Editing a nanobody against Mediator complex subunit 10

The starting design is a 122-residue nanobody modelled against a helical surface of Mediator complex subunit 10 from Actinomycetota. Every structure and outcome here is a computed prediction, with no experimental confirmation.

Target sequence: MSTSNEIAQLNQLLSDIKVLMGSLSILDTATLNKDQVSIATALDAINFRVSEINKIVSNLNLRNPTNLMELPINEIWNELSKPNPDTKVLHSLFDDQIDTVRKTALSEILTLSIE

Starting design: QVQLQESGGGSVQAGGSLKLSCAASGRTFDIVLVGWFRQAPGQDREFVATIADGGSTRYADSVKGRFTISRDNAKNTGYLQMNSLKPEDTAVYYCAAAQLDRSRGGVAIAYWGQGTQVTVSS

A model of the two together, with the target as the first chain:
Amino acid sequence: MSTSNEIAQLNQLLSDIKVLMGSLSILDTATLNKDQVSIATALDAINFRVSEINKIVSNLNLRNPTNLMELPINEIWNELSKPNPDTKVLHSLFDDQIDTVRKTALSEILTLSIE
Amino acid sequence: QVQLQESGGGSVQAGGSLKLSCAASGRTFDIVLVGWFRQAPGQDREFVATIADGGSTRYADSVKGRFTISRDNAKNTGYLQMNSLKPEDTAVYYCAAAQLDRSRGGVAIAYWGQGTQVTVSS
Repeated sequence: MSTSNEIAQLNQLLSDIKVLMGSLSILDTATLNKDQVSIATALDAINFRVSEINKIVSNLNLRNPTNLMELPINEIWNELSKPNPDTKVLHSLFDDQIDTVRKTALSEILTLSIE
Repeated sequence: QVQLQESGGGSVQAGGSLKLSCAASGRTFDIVLVGWFRQAPGQDREFVATIADGGSTRYADSVKGRFTISRDNAKNTGYLQMNSLKPEDTAVYYCAAAQLDRSRGGVAIAYWGQGTQVTVSS
């Protein structure tokens, strides 16, 4: 994969993370309001974005095994598969790990722009 | 467009200290990561340190405990405090920044300074 393609994948990852965190905020509000339709919609959006993020992270990790991005994918999918996912658990999984992925992606964009 | 200018390089004896500065000018909003890289003669440019807009830092193993990266967002300036310098730290030090370009959906764009020489003599 060319350097420009890797930078594009890293930017897509950053975009997916932004959308994911927005969907978590919507889920928080929907949960407080007990709005079951909005809860279901936000969870579907979160599931989709987690899958897209995992695909990009997995692809990037295969190419750059010395700078692996860690994503607790099994824990995330286990919580999302519950009938009533716990927003506190989702935040504990996403807030640290997804932010770490974001920072690693930004650092990698800097590194690749050298070349 | 962002322009980065490094300063603070120079010559120092082993065990000494230097503080590098990286001044950003131009359209400096949405700078989300500032980093320092270095390149010794005949070597590839290597990562030294980064600091994110939330203050989180990362360091290369070779500089942990000796170097401290910081930023002053009001001055649009990043800093690298280098203590306990070794001859192995001799290199040209480059400042880099990632900026989100909101006109292109928030893609991150990298900018680089021209470099500042750091020489550590034994």

Numbering runs sequentially along each chain, not by an antibody scheme. The binder's Leu33, Phe37, Ala96 and Ala98 gather around target Leu110, while Val32 meets target Leu106. Framework residues Phe37, Arg45 and Trp112 cover target Ile114. The CDR2 loop lies along target Arg102, Lys103 and Ser107, and CDR3 reaches target Asn11.

1. What's the binding verdict on S56W? Unfavorable: weaker predicted binding than the start. In CDR2, Ser56 rests against target Lys103 and hydrogen-bonds to it. With tryptophan, the binder has no reliable placement, perhaps because a bulky ring replaces a well-positioned hydroxyl.

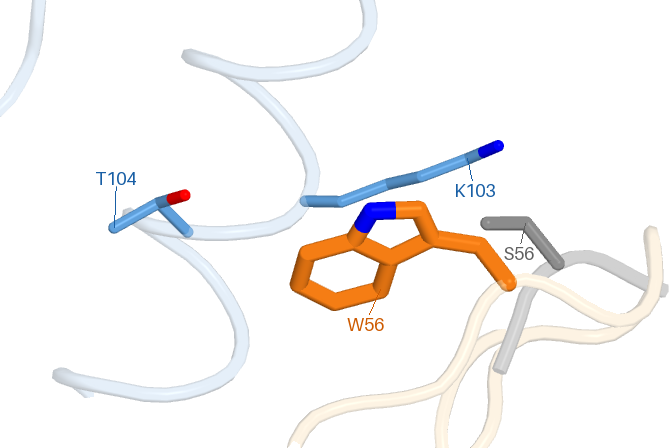
S56W beside target Lys103 and Thr104, with the old side chain in gray, the new one in orange and target residues in blue. The close-ups each come from a single predicted structure, whose polar contacts are dashed; the discussion ignores those that don't recur across predictions.

2. Suppose A98L were present. Would the nanobody become a poorer binder? Yes, it is predicted to be poorer than the start. Ala98 in CDR3 touches target Leu110, and the leucine variant finds no convincing pose. Leucine suits a hydrophobic neighbor chemically, but may be too large for this space.

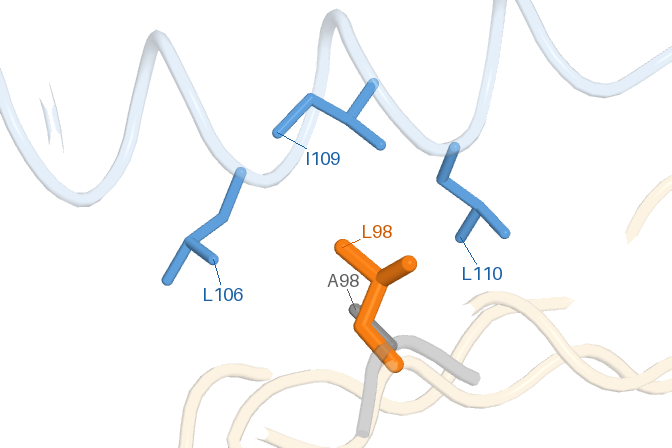
A98L with target Leu106, Ile109 and Leu110.

3. Suppose L33I were introduced. What would happen to binding? It would probably weaken relative to the start. Leu33 in CDR1 lies across target Leu106, Ser107 and Leu110, whereas isoleucine leaves the pose uncertain. Both side chains are hydrophobic and equal in size, which suggests that the position of the branch matters.

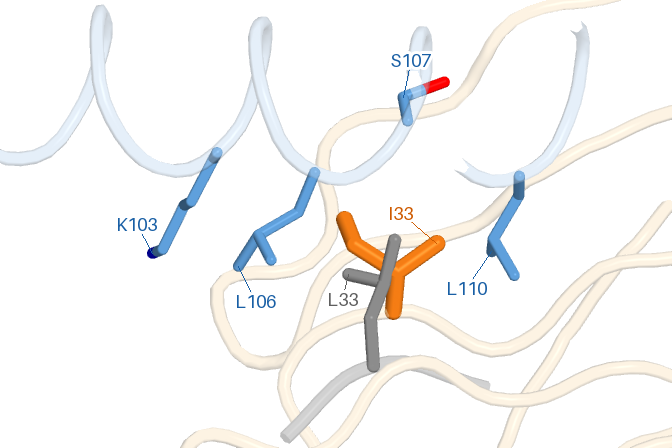
L33I with target Lys103, Leu106, Ser107 and Leu110.

4. Would A52G help or hurt the interaction? Hurt, by prediction. Ala52 in CDR2 leans on target Lys103, and the glycine variant cannot be placed reliably. Removing the methyl group may both sacrifice that contact and loosen the loop.

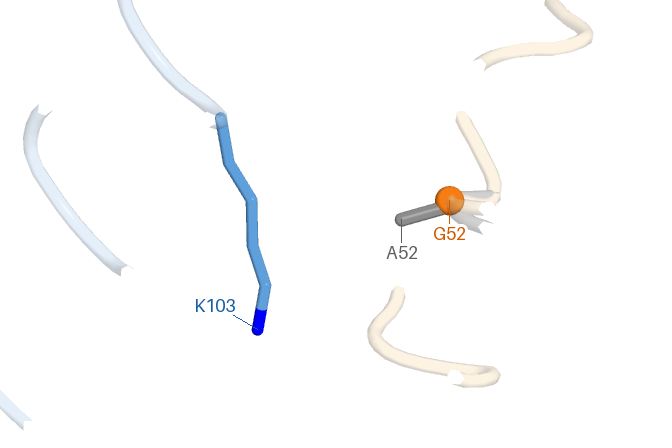
A52G overlaid on the earlier design's pose, beside target Lys103.

5. What's the verdict on D53G? Unfavorable: computed binding weakens, and the start remains the current lead. Asp53 in CDR2 forms a salt bridge with target Arg102. Glycine offers no charge to pair, a plausible reason why no dependable pose emerges.

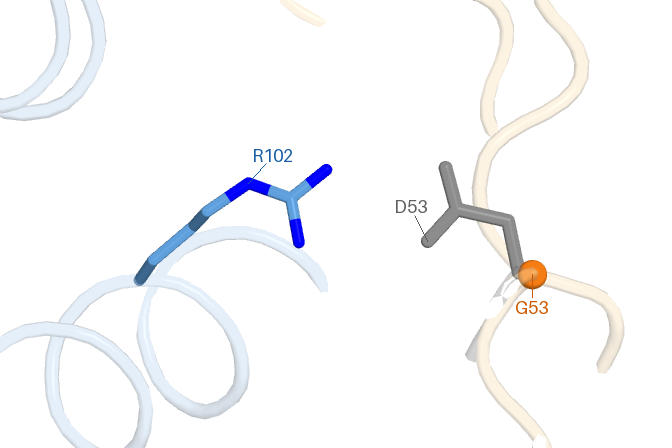
D53G overlaid on the earlier design's pose, beside target Arg102.

6. Suppose A52T were present. Would this make a poorer binder? No, a better one is predicted, and it becomes the current lead. Threonine keeps alanine's contact with target Lys103, while hydrogen bonds appear nearby: binder Thr50 to target Ser107, Ser56 to target Asp99, and a backbone bond from Thr57 to target Lys103. Packing fades between Leu33 and target Ser107, and between Ala98 and target Leu110. The gain may come from a better-seated CDR2.

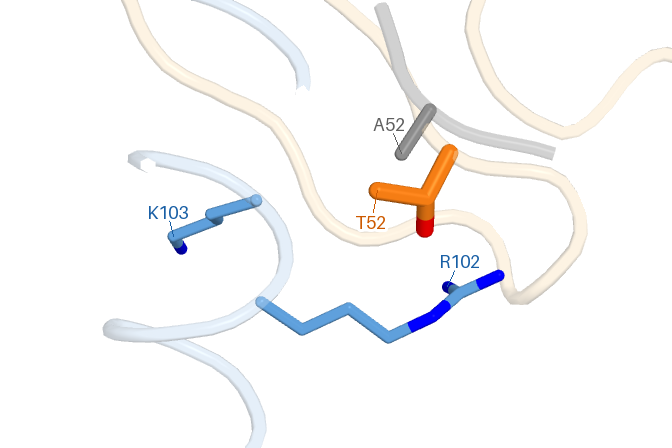
A52T with target Arg102 and Lys103.

7. Suppose S56D were introduced. What would happen to binding? It would probably weaken sharply. In the current lead, Ser56 hydrogen-bonds to target Asp99 and Lys103; with aspartate, the placement becomes doubtful. Repulsion from Asp99 may outweigh any attraction to the lysine. Together with the tryptophan result, this suggests a preference for a small, neutral, polar side chain.

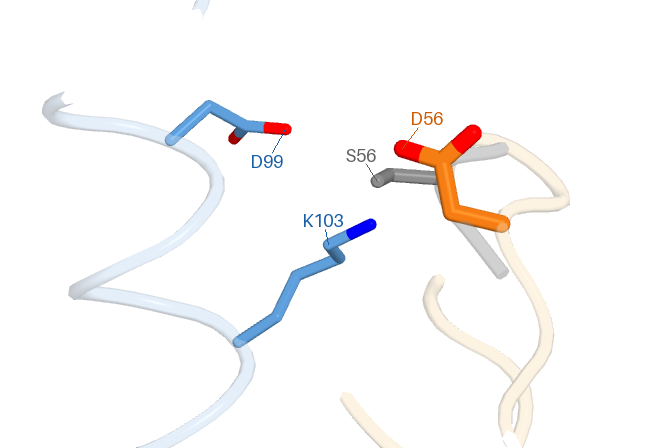
S56D with target Asp99 and Lys103.

8. Would A97G help or hurt? Hurt, and badly, in the prediction. Ala97 in CDR3 only grazes target Leu110, yet glycine leaves no trustworthy pose. So faint a contact hardly explains the drop, though extra flexibility at the loop's base might.

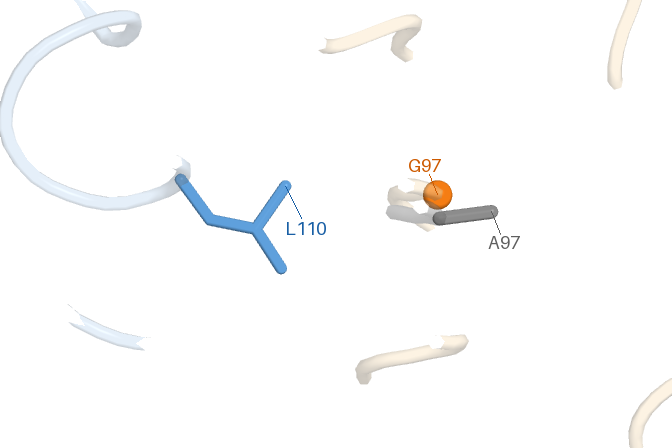
A97G with target Leu110.

9. What's the binding verdict on G54R? Favorable: stronger predicted binding, so it joins A52T in the current lead. Gly54 in CDR2 has no consistent contact with the target, and arginine brings a positive charge near the similarly charged target Arg102. Elsewhere, binder Arg58 gains packing against target Ser107. Since like charges normally repel, these contacts do not readily explain the improvement.

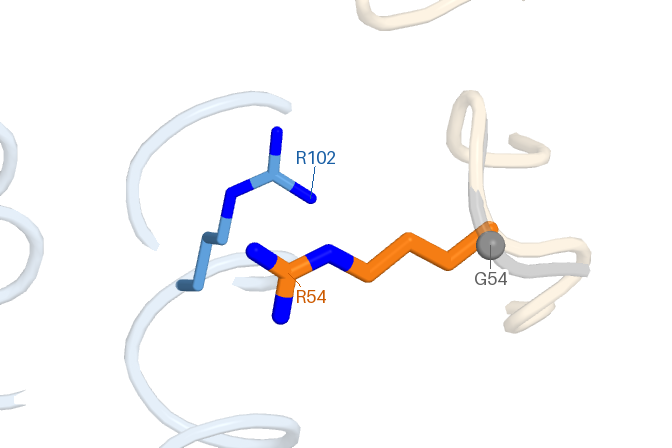
G54R with target Arg102.

10. Suppose D53G were present in this new background. Would the nanobody become a poorer binder? Yes, a far poorer one is expected. The edit again removes the salt bridge to target Arg102, and the pose again becomes unreliable. Binder Arg54 may now also face that arginine without a neighboring negative charge to ease the repulsion.

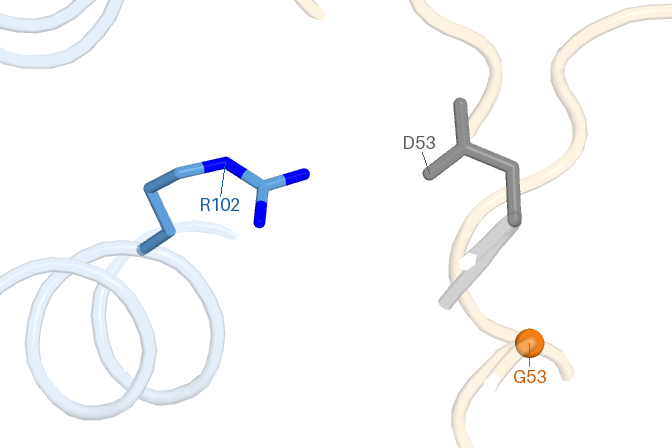
D53G with target Arg102.

11. Suppose T52P were introduced. What would happen to binding? It would likely fall far below that of the current lead. Proline still touches target Lys103, Arg54 gains a salt bridge to target Asp99, and Ser56 gains a backbone hydrogen bond to target Lys103. However, Ser56 loses its bond to target Asp99, and target Lys103 loses its backbone bond with binder Thr57 and its packing with binder Arg58. Proline's rigid ring may reshape the loop at a cost the new contacts cannot repay.

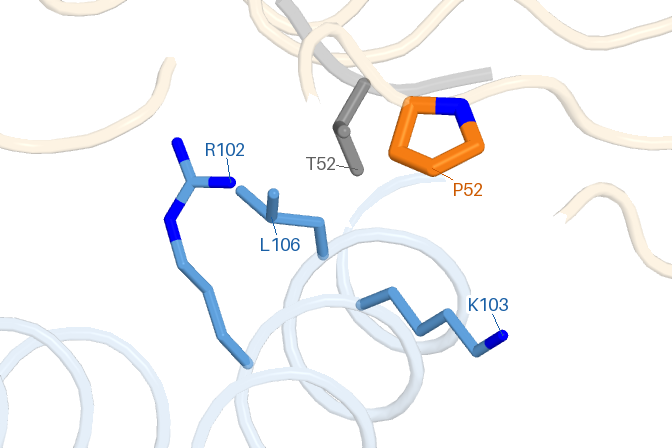
T52P with target Arg102, Lys103 and Leu106.

12. Would R58I help or hurt the interaction? Help, according to the prediction, making A52T+G54R+R58I the current lead. Arg58 in CDR2 lies against target Lys103, Thr104 and Ser107 and hydrogen-bonds to that serine. Isoleucine retains only the Lys103 contact. Despite touching less, it may benefit from meeting the lysine's hydrocarbon stem without bringing a positive charge close.

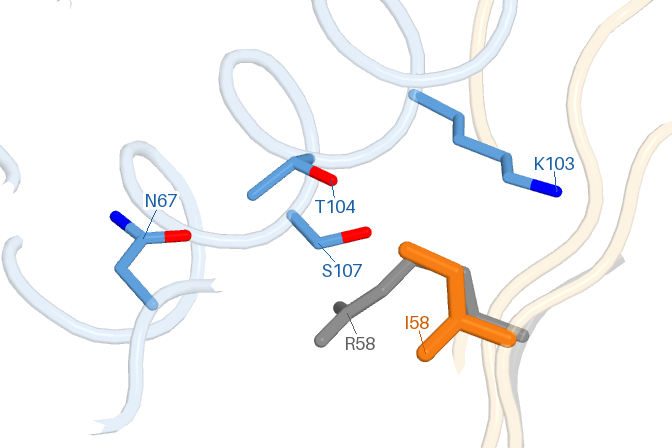
R58I with target Asn67, Lys103, Thr104 and Ser107.

13. What's the verdict on G35R? Very unfavorable: much weaker modelled binding. Gly35 in CDR1 just brushes target Leu110, and the arginine variant has no credible placement. A long, charged side chain probably cannot fit beside this hydrophobic patch.

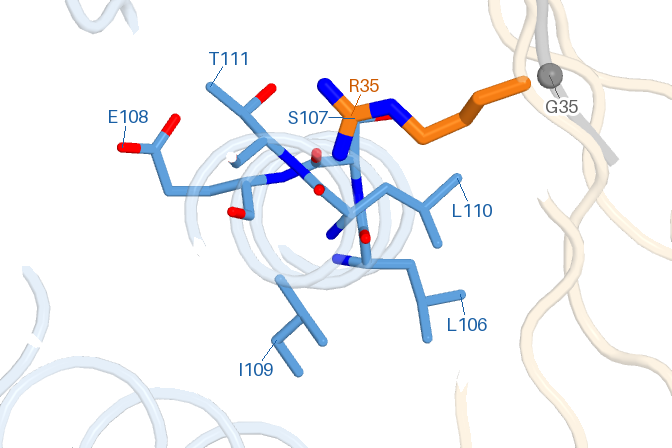
G35R overlaid on the earlier design's pose, with target residues Leu106 through Thr111.

14. Suppose A98V were present. Would this make a poorer binder? No, it is predicted to be about as good as the current lead, and the edit is not kept. Ala98 now only skims target Leu106 and Leu110. Valine makes fuller contact with Leu110, but binder Leu33 loses its packing against target Ser107, as does Val107 against target Asn11. These changes may cancel out, with valine fitting where the longer leucine apparently does not.

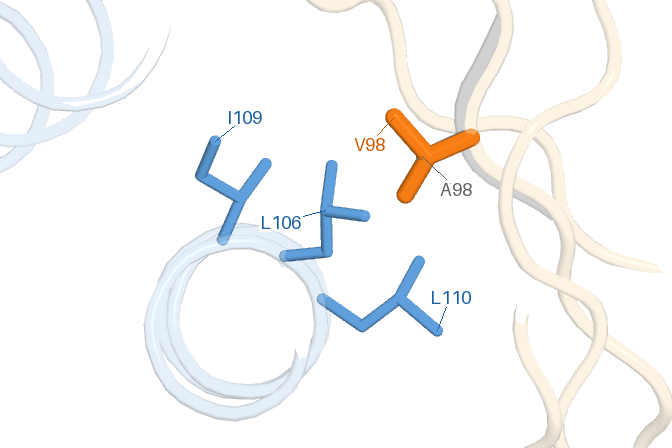
A98V with target Leu106, Ile109 and Leu110.

15. Suppose D53T were introduced. What would happen to binding? It is expected to weaken greatly. Threonine is polar but cannot replace aspartate's salt bridge to target Arg102, and no clear pose results. Alongside the glycine variants, this points to the negative charge as the useful feature.

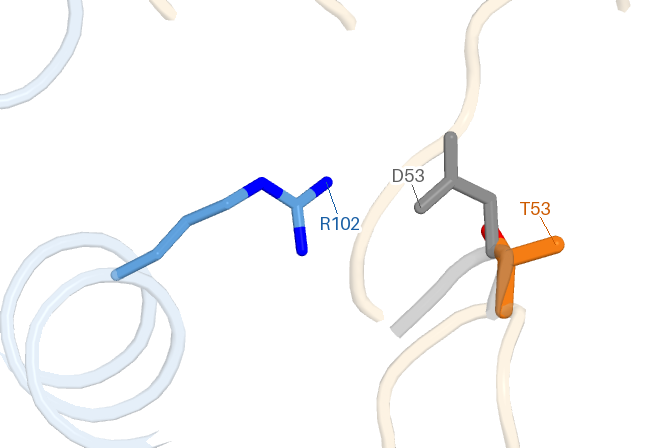
D53T with target Arg102.

16. Would A96W help or hurt? Hurt, by a wide computed margin. Ala96 in CDR3 sits against target Leu110, while the tryptophan variant cannot be positioned with confidence. Its large ring probably takes up room that the target helix needs.

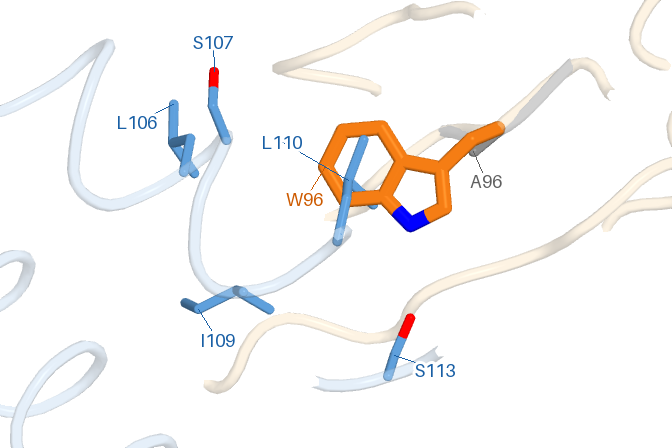
A96W overlaid on the earlier design's pose, with target Leu106, Ser107, Ile109, Leu110 and Ser113.

The best design overall is A52T+G54R+R58I. It is predicted to bind far better than the start, with a confidently modelled interface.

Final design: QVQLQESGGGSVQAGGSLKLSCAASGRTFDIVLVGWFRQAPGQDREFVATITDRGSTIYADSVKGRFTISRDNAKNTGYLQMNSLKPEDTAVYYCAAAQLDRSRGGVAIAYWGQGTQVTVSS

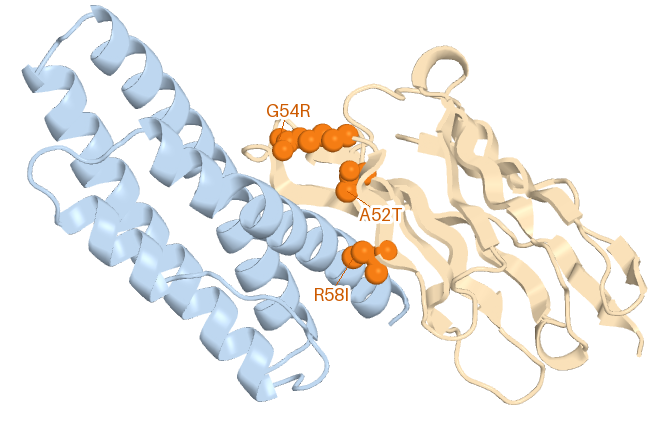
The whole final complex, with the target in pale blue, the binder in pale orange and side chains that differ from the start as orange spheres.

What does this target want from a binder? The predictions favor a close, largely hydrophobic fit over target Leu106, Leu110 and Ile114, supplied by binder Val32, Leu33, Phe37, Arg45, Ala96 and Trp112. Around target Leu110, they favor leucine at binder position 33, glycine at 35, alanine at 96 and 97, and alanine or valine at 98. Hydrogen bonds from Trp112 to target Ser113 and from Ala108 to target Asn11 appear in both the starting and final designs, though no edit tests them.

In CDR2, the predictions favor aspartate at 53 opposite target Arg102, serine at 56 between target Asp99 and Lys103, and the uncharged, branched Thr52 and Ile58 against that lysine, with supporting hydrogen bonds from binder Thr50 and Thr57. Arginine at 54 is also favored, for unclear reasons. They argue against bulky side chains at 35, 56, 96 and 98, glycine at 52 or 97, proline at 52, a negative charge at 56, and loss of the negative charge at 53.